# Designing an antibody Fv against the GST-like protein SMU_1296

The target is the GST C-terminal domain of the uncharacterized GST-like protein SMU_1296 from Streptococcus mutans serotype c.

Target sequence: DWAQRTEVLNWLFWQMGAAPFVGGGFGHFFSYAPEKLEYPINRFTMETKRQLDLLNKELANKPYIAGEDYTIADIAIWSWYGRLAQDALYEGAYKFLALGTYQHLLDWTERIAQRPAVKRALEVDYKAIK

Starting Fv, with heavy chain (HC) and light chain (LC) each numbered sequentially: VH: QVQLQESGPGLVKPSETLSLTCTVSGFSLSSAIGHWVRQAPGKGLEWLGVINGDGAYIYNTPFTSRLTISVDTSKNQFSLKLSSVTAADTAVYYCARVYHAALDHWGQGTLVTVSS VL: EIVLTQSPDFQSVTPKEKVTITCRASQSYGKLLHWYQQKPDQSPKLLIKHASTLESGIPSRFSGSGSGTDFTLTINSLEAEDAATYYCQQNLKLSETFGQGTKLEIK

This is the structural model for those sequences.
């Protein structure tokens, strides 16, 4: 279905452009920079919260980001934004970003977390880190 | 309305294969997570395994050598096969689904008796 | 293997009483613990997800609390229809487990 394929591709491209502001921007200055620099943290916080709001609004009426089906768009987006919502990327970020206010994003995060392949992948990543 | 319904033979001979089908409606198996749970008479709930629409699965450890769970999204069905059954496998078998994090809808259950 | 141990196994209760059921996990699971009610000859029914979130349509007299290893299901002002067996369940680990069950009967 071309309409479905287009929706999936649009979200993949969105994620490719958006995620660096979360990881390279917010995550770097919030968690890893050698000094706490208020201006960069606040600027990347503003952008990160804008992205969270967009995702939350999109997920209000559909179970997955591109519609009714779990797709590669969900996989790509969940790796950053789902893990952020699980408080699994940057210590303290869940509370700092007020992730609890994005209820549709949280529901989507948990829906994906319970999938067998996702549970297996998270188990392997934990063991590999140790 | 979300519904799940178990079907299959109620009597299975020892050493044979128990085979059940769960037919679902009100949601798509292509996006869903389906579970099998059983309950021996007078006993508690025992989780057997899970499958999703793309065929990825997890089986409870004691059953890995005997259990097969499969899915047919075109028929809105997922199924259970348990080989080499004994009287210990007599139970009510439930199918159920996870939407968020918990088993929010259950079938009515079907009793399968293993007896000569 | 994960073990969920419920307490008590059985309790005879009077209507209007407050009833507390516990579920103790052998390992910490955060809040990935859920509660189900099963009436005789019926399928289990989801009551509470994520330790404390009440499922839609479940009466407010049911509540849950806890995290990590110790979880509690509370029924405030028990009603006769609450006579049932209650199970906790974890689904963080690959193999999911249920507690052994707690049966409540009305005196």
């Amino acid at each position: 279905d071309w309409a479905q394929r287009t929706e999936v591709l649009n979200w993949l491209f969105w994620q490719m452009g958006a995620a660096p502001f979360v990881g390279g921007g917010f995550g770097h200055f919030f968690s890893y920079a050698p000094e706490k620099l208020e201006y960069p943290i606040n600027r990347f916080t503003m952008e990160t919260k804008r992205q969270l709001d967009l995702l939350n609004k999109e997920l209000a009426n559909k179970p997955y980001i591109a519609g009714e089906d779990y797709t590669i768009a969900d996989i790509a987006i969940w790796s950053w934004y789902g893990r952020l919502a699980q408080d699994a990327l940057y210590e303290g970020a869940y509370k700092f970003l007020a992730l609890g206010t994005y209820q549709h994003l949280l529901d989507w995060t948990e829906r994906i977390a319970q999938r067998p392949a996702v549970k297996r992948a998270l188990e392997v990543d934990y063991k590999a880190i140790k | 309305q979300v519904q799940l319904q178990e079907s299959g033979p109620g009597l299975v001979k020892p050493s044979e294969t128990l085979s059940l089908t769960c037919t679902v409606s009100g949601f798509s198996l292509s996006s869903a997570i389906g579970h099998w749970v059983r309950q021996a008479p007078g006993k508690g709930l025992e989780w057997l395994g899970v499958i999703n629409g793309d065929g990825a699965y997890i089986y409870n450890t004691p059953f890995t050598s005997r259990l097969t769970i499969s899915v047919d999204t075109s028929k809105n069905q997922f199924s259970l096969k348990l080989s080499s059954v004994t009287a210990a496998d007599t139970a009510v078998y439930y199918c159920a689904r996870v939407y968020h994090a918990a088993l929010d809808h259950w079938g009515q259950g079907t009793l399968v008796t293993v007896s000569s | 293997e994960i073990v969920l141990t419920q307490s008590p196994d059985f309790q005879s209760v009077t209507p209007k009483e407050k009833v507390t059921i516990t579920c103790r996990a052998s390992q910490s699971y955060g809040k990935l613990l859920h509660w189900y009610q099963q009436k005789p000859d019926q399928s289990p029914k989801l009551l509470i997800k994520h330790a404390s979130t009440l499922e839609s349509g479940i009466p407010s007299r049911f509540s849950g609390s806890g995290s990590g290893t110790d979880f509690t299901l509370t029924i405030n002002s028990l009603e006769a229809e609450d006579a049932a067996t209650y199970y906790c369940q974890q689904n963080l680990k690959l193999s999911e487990t249920f507690g052994q069950g707690t049966k409540l009967e009305i005196k």

None of these binders was made or assayed, so every structure and binding effect is a prediction.

## The HC loops and LC CDR3

Which way does binding move with HC S28D in CDR1 and HC I58V in CDR2?

Result: Downward; predicted binding deteriorates. HC S28 has no steady contact, whereas HC I58 rests against target P116 and K119. The shorter valine may cover them less well, but the mutant has no reliable pose to confirm this.

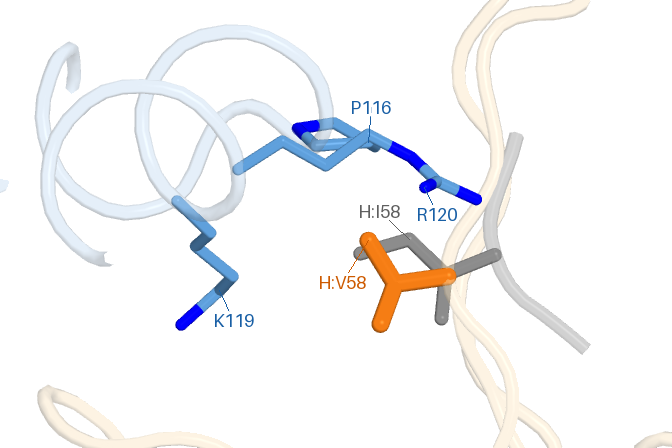
HC I58V near target P116, K119 and R120, with the old side chain gray, the new one orange and target residues blue. Throughout, dashed lines are the polar contacts of just the one model drawn; some don't hold up in repeat predictions, and the text doesn't count them.

HC D54E in CDR2 with HC A101N in CDR3: good idea or bad idea for binding?

Result: Bad idea; predicted binding drops sharply. HC D54 forms a salt bridge with target R115, and HC A101 sits against target E110. The mutant cannot be placed with confidence, so crowding by the larger side chains is only a possibility.

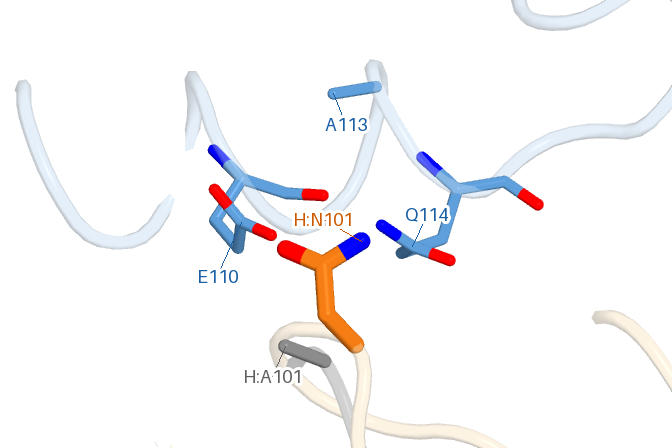
HC A101N, overlaid on the earlier pose, near target E110, A113 and Q114.

Do HC Y57L, LC K93E and LC L94Y leave binding unchanged?

Result: No, modelled binding falls steeply, and the pose becomes uncertain. HC Y57 and LC K93 make backbone hydrogen bonds with target R120 and K119, respectively, while LC L94 lies against target K119, R120 and E123. A rigid tyrosine ring may fit that patch poorly.

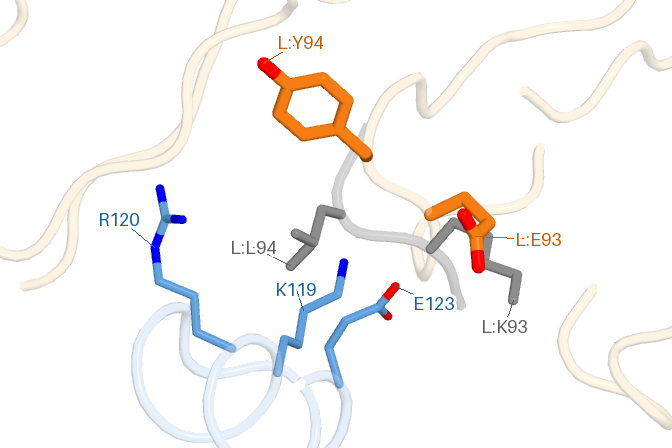
LC L94Y and K93E, overlaid on the earlier pose, near target K119, R120 and E123.

In which direction do HC A101L and LC L94R take binding?

Result: Far downward in the prediction, with no dependable pose. Leucine adds bulk beside target E110, and arginine brings positive charge toward target K119 and R120. Crowding and repulsion are both plausible. The start remains the best design so far.

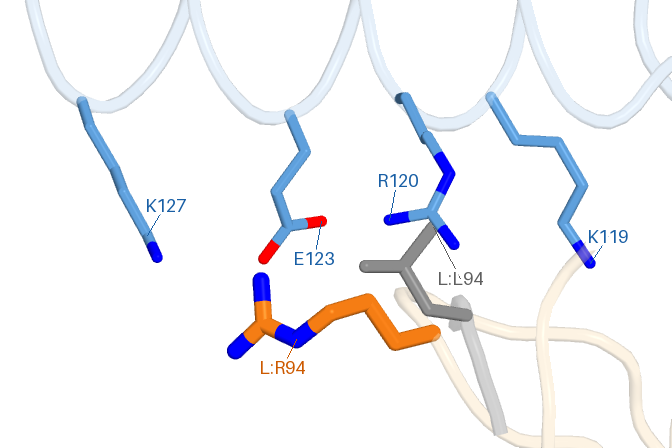
LC L94R, overlaid on the earlier pose, near target K119, R120, E123 and K127.

Is HC I33L in CDR1 with HC A56D in CDR2 a good idea or a bad one?

Result: A good one; predicted affinity rises, and both edits carry forward. HC L33 keeps isoleucine's contact with target Q114 but gives up target R115. HC D56 touches target P116 as alanine does, and adds a hydrogen bond to the backbone of target A117 and a salt bridge with target R120. An acid plausibly suits this basic patch, though either edit could contribute.

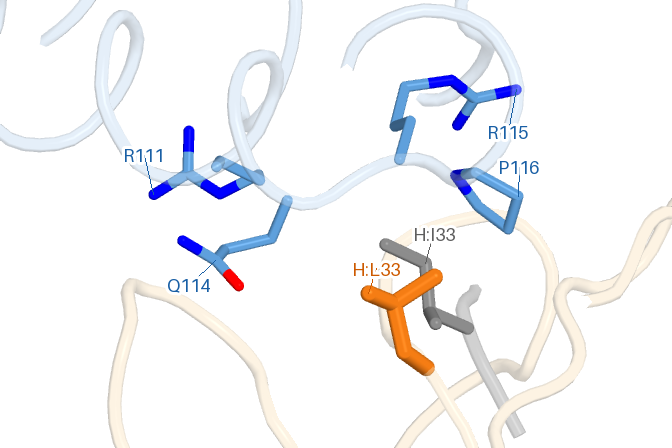
HC I33L near target R111, Q114, R115 and P116.

## The CDR3 loops of both chains

Does binding stay the same with HC V98I and H100R?

Result: No, computed binding goes down. HC I98 still meets target Q114, and HC R100 still meets target D107, but histidine's hydrogen bond to target R111 disappears. Although the LC gains contacts with target Y94 and E110, HC D54 loses its salt bridge with target R115, and HC S31 and Y99 lose packing. The larger residues may shift how the Fv sits.

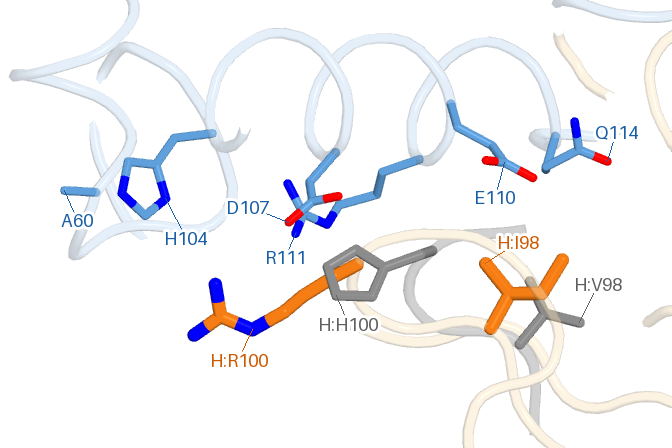
HC H100R and V98I near target D107, E110, R111 and Q114.

Where does binding head with HC Y99W and LC L94G?

Result: Downward, by prediction. HC W99 stays against target P63 and trades packing on target R111 for a backbone hydrogen bond. LC G94 makes backbone hydrogen bonds with target K119 and E123, but leucine's packing is gone, as is the bond from LC K93 to target K119. The new bonds may not make up for the missing side chain.

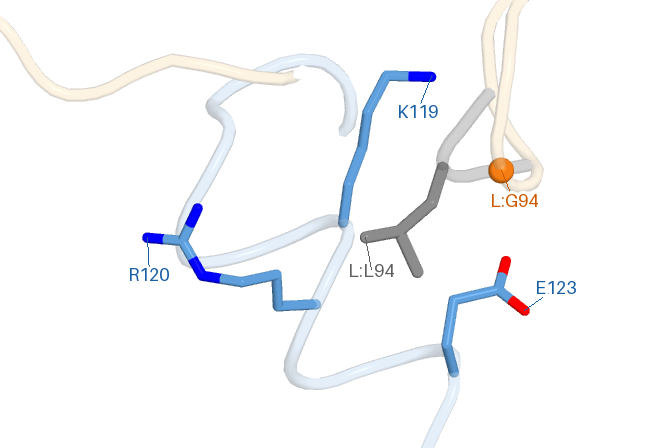
LC L94G near target K119, R120 and E123.

LC L92S, K93G and L94T together: good idea or bad?

Result: Bad; expected affinity drops a long way, and no trustworthy pose emerges. LC L92 only grazes target K119, but LC K93 and L94 engage it directly. Glycine may loosen the loop, while threonine offers less nonpolar surface than leucine.

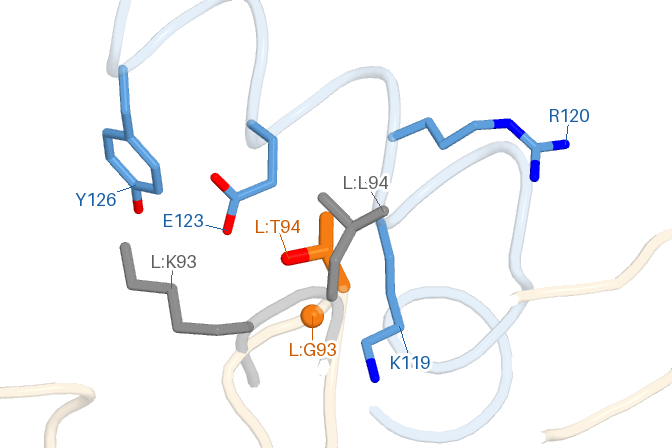
LC L94T and K93G, overlaid on the earlier pose, near target K119, R120, E123 and Y126.

## HC CDR1, CDR2 and their neighbours

Do HC S30R and V50M leave binding unchanged?

Result: Yes, predicted binding is about the same, and neither edit is kept. Both original residues only brush the target. HC R30 gains a salt bridge with target D69, and HC M50 reaches target P116 and K119. Losses elsewhere may cancel these gains, including the hydrogen bonds from LC H50 to target E110 and from LC K93 to target K119.

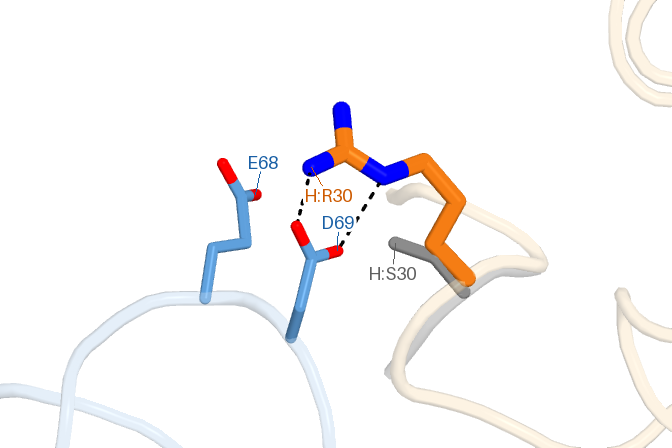
HC S30R near target E68 and D69.

Which way do HC D56L and LC E96A send binding?

Result: Steeply downward in the model, leaving the pose unresolved. HC D56 pairs with target R120, and LC E96, in CDR3, pairs with target K119. Removing both acids probably spoils the charge match with this helix.

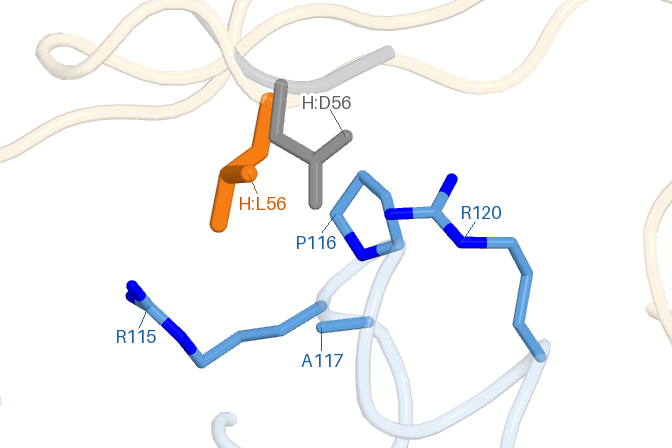
HC D56L, overlaid on the earlier pose, near target R115, P116, A117 and R120.

Are HC S31W, D56F and Y99W a good idea or a bad one?

Result: A bad one; predicted binding is far weaker. HC S31 and Y99 both touch target P63, so a tryptophan at each may crowd it. Phenylalanine also cannot make the polar bonds of HC D56 with target A117 and R120. Without a reliable pose, these remain inferences.

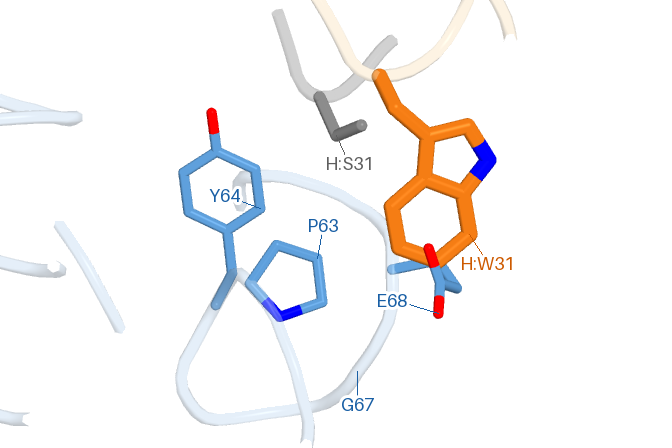
HC S31W, overlaid on the earlier pose, near target P63, Y64, G67 and E68.

Is binding unaffected by HC D56L and V98L?

Result: No, computed binding goes far down, and the mutant's placement is unclear. Leucine again replaces the acid facing target R120, and HC position 98 grows beside target Q114. Since LC E96 is intact this time, suspicion falls more on HC D56L, though it is still not isolated.

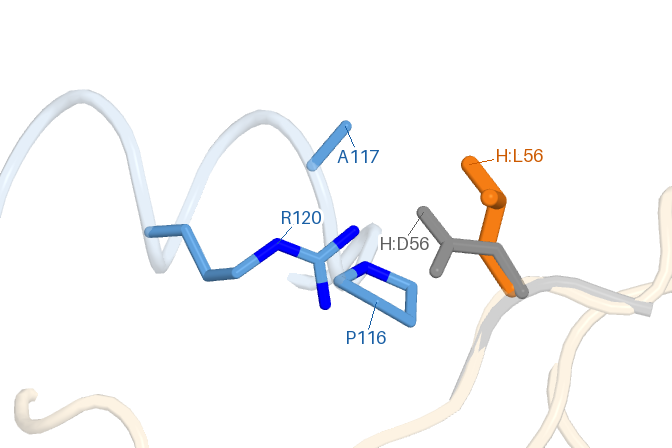
HC D56L, overlaid on the earlier pose, near target P116, A117 and R120.

## Along the target helices, from D107 to E123

What direction does binding take with HC V98S and A101Y?

Result: Downward; modelled binding weakens. HC S98 swaps packing for a hydrogen bond with target Q114, and HC Y101 presses on target E110 and Q114, which alanine only skims. HC S30 and Y99 gain hydrogen bonds, while HC H100 loses its bond to target R111, and HC S31 and LC H50 lose packing. These mixed changes do not clearly explain the decline.

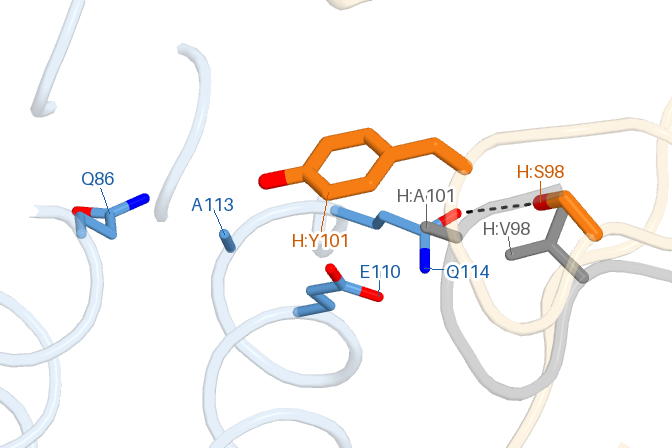
HC A101Y and V98S near target Q86, E110, A113 and Q114.

HC D56E with LC L94K: good idea or bad?

Result: Bad; predicted binding drops, and the pose is in doubt. Glutamate keeps the charge but may be too long for aspartate's place beside target P116 and A117. Lysine replaces leucine's nonpolar tip with a positive charge near target K119 and R120, which may repel it.

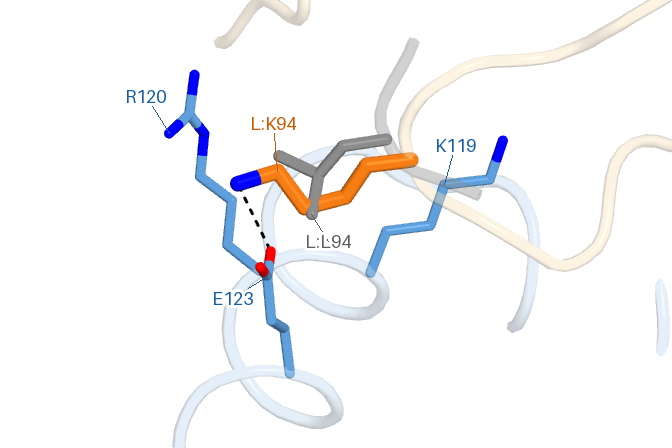
LC L94K near target K119, R120 and E123.

Do HC H100I and LC L92S leave binding where it is?

Result: No, predicted binding goes up, and both edits join the best design so far. HC I100 stays against target D107 without histidine's hydrogen bond to target R111. LC S92, like leucine, hardly touches target K119, and also grazes target E123. The contacts give no clear reason for the gain, but they suggest that the histidine's bond is dispensable.

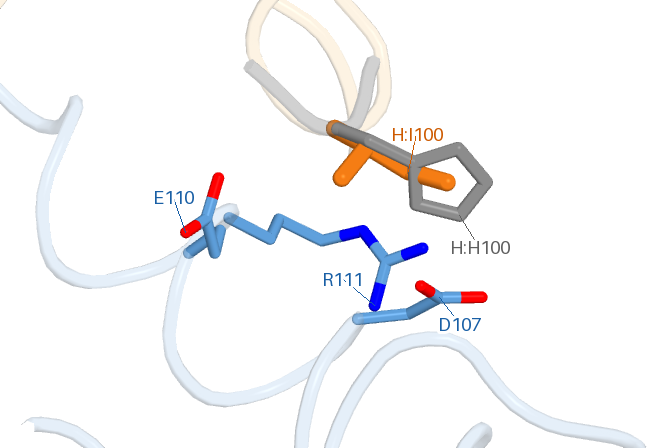
HC H100I near target D107, E110 and R111.

Which way does binding go with HC S31K and D56Y?

Result: Far downward, as computed, with no settled pose. A long lysine replaces the small serine against target P63, and a bulky ring replaces the aspartate beside target P116 and R120. Poor fit and a more positive binder surface could both contribute.

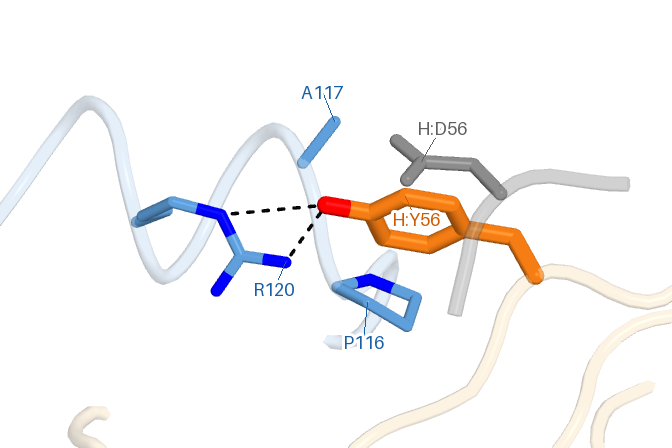
HC D56Y near target P116, A117 and R120.

HC N52D, HC Y99W and LC S92A: good idea or bad for binding?

Result: Good; expected affinity rises, and all three edits are kept. HC D52 retains asparagine's contact with target P116 and adds packing and a salt bridge with target R115. HC W99 keeps target P63 and the backbone bond with target R111, though it no longer packs against that arginine. LC A92 remains marginal.

Elsewhere, HC S31 bonds to the backbone of target E68, HC L33 reaches target R115, and HC I100 reaches target E110, while HC D56 loses its bonds to target A117 and R120. The new charge pair is a plausible source of the gain, but no edit can claim it alone.

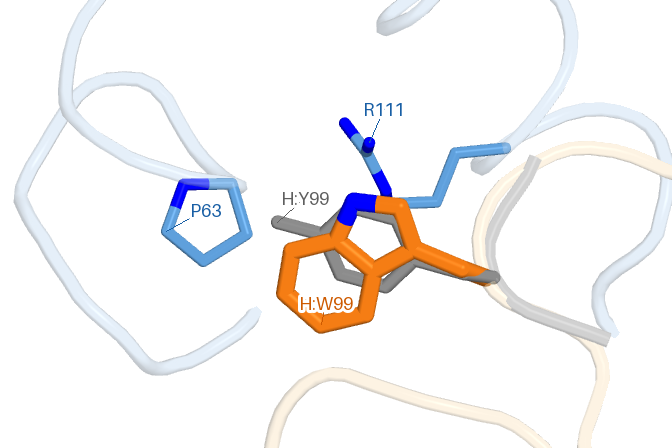
HC Y99W near target P63 and R111.

## The whole interface

The best design overall carries HC I33L, N52D, A56D, Y99W and H100I, with LC L92A. Its predicted binding is far better than the start's, and its interface is modelled with confidence.

Final sequence: VH: QVQLQESGPGLVKPSETLSLTCTVSGFSLSSALGHWVRQAPGKGLEWLGVIDGDGDYIYNTPFTSRLTISVDTSKNQFSLKLSSVTAADTAVYYCARVWIAALDHWGQGTLVTVSS VL: EIVLTQSPDFQSVTPKEKVTITCRASQSYGKLLHWYQQKPDQSPKLLIKHASTLESGIPSRFSGSGSGTDFTLTINSLEAEDAATYYCQQNAKLSETFGQGTKLEIK

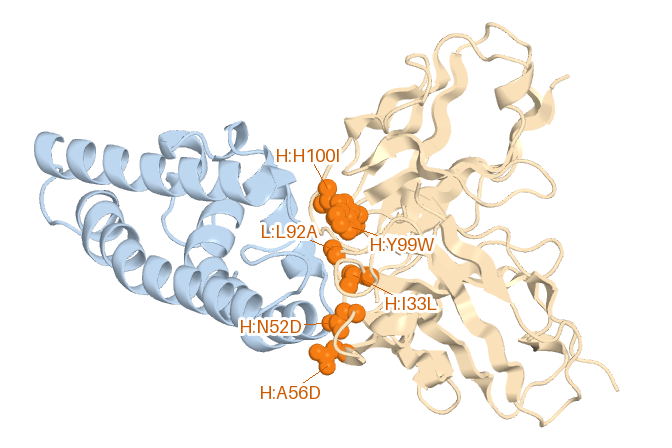
The final complex, with the target pale blue, the binder pale orange and side chains that differ from the start as orange spheres.

So what does this target want? The predictions favor acids facing its basic residues: HC D52 and D54 at target R115, and LC E96 at target K119. They also favor a short aspartate at HC 56. Every mutant with leucine, phenylalanine, tyrosine or glutamate there ranks lower, always alongside other edits. Since the final model lacks that aspartate's salt bridge, size may matter as much as charge.

For packing, the predictions favor aliphatic side chains: HC L33 on target Q114 and R115, HC I58 on target P116 and K119, HC I100 on target D107 and E110, and LC L94 on target K119, R120 and E123. An aromatic ring at HC 99 covers target P63, although tryptophan appears in both higher- and lower-ranked mutants. Polar HC S30 and S31 bond with target D69 and E68, and LC H50 and N91 with target E110 and Q114. HC Y57 and LC K93 add backbone bonds, while LC 92 accepts small residues.

With the caution that no edit is tried alone, the predictions argue against replacing LC L94, enlarging HC 31, 56 or 101, changing HC V98, or removing the acids that face the target's basic stretch.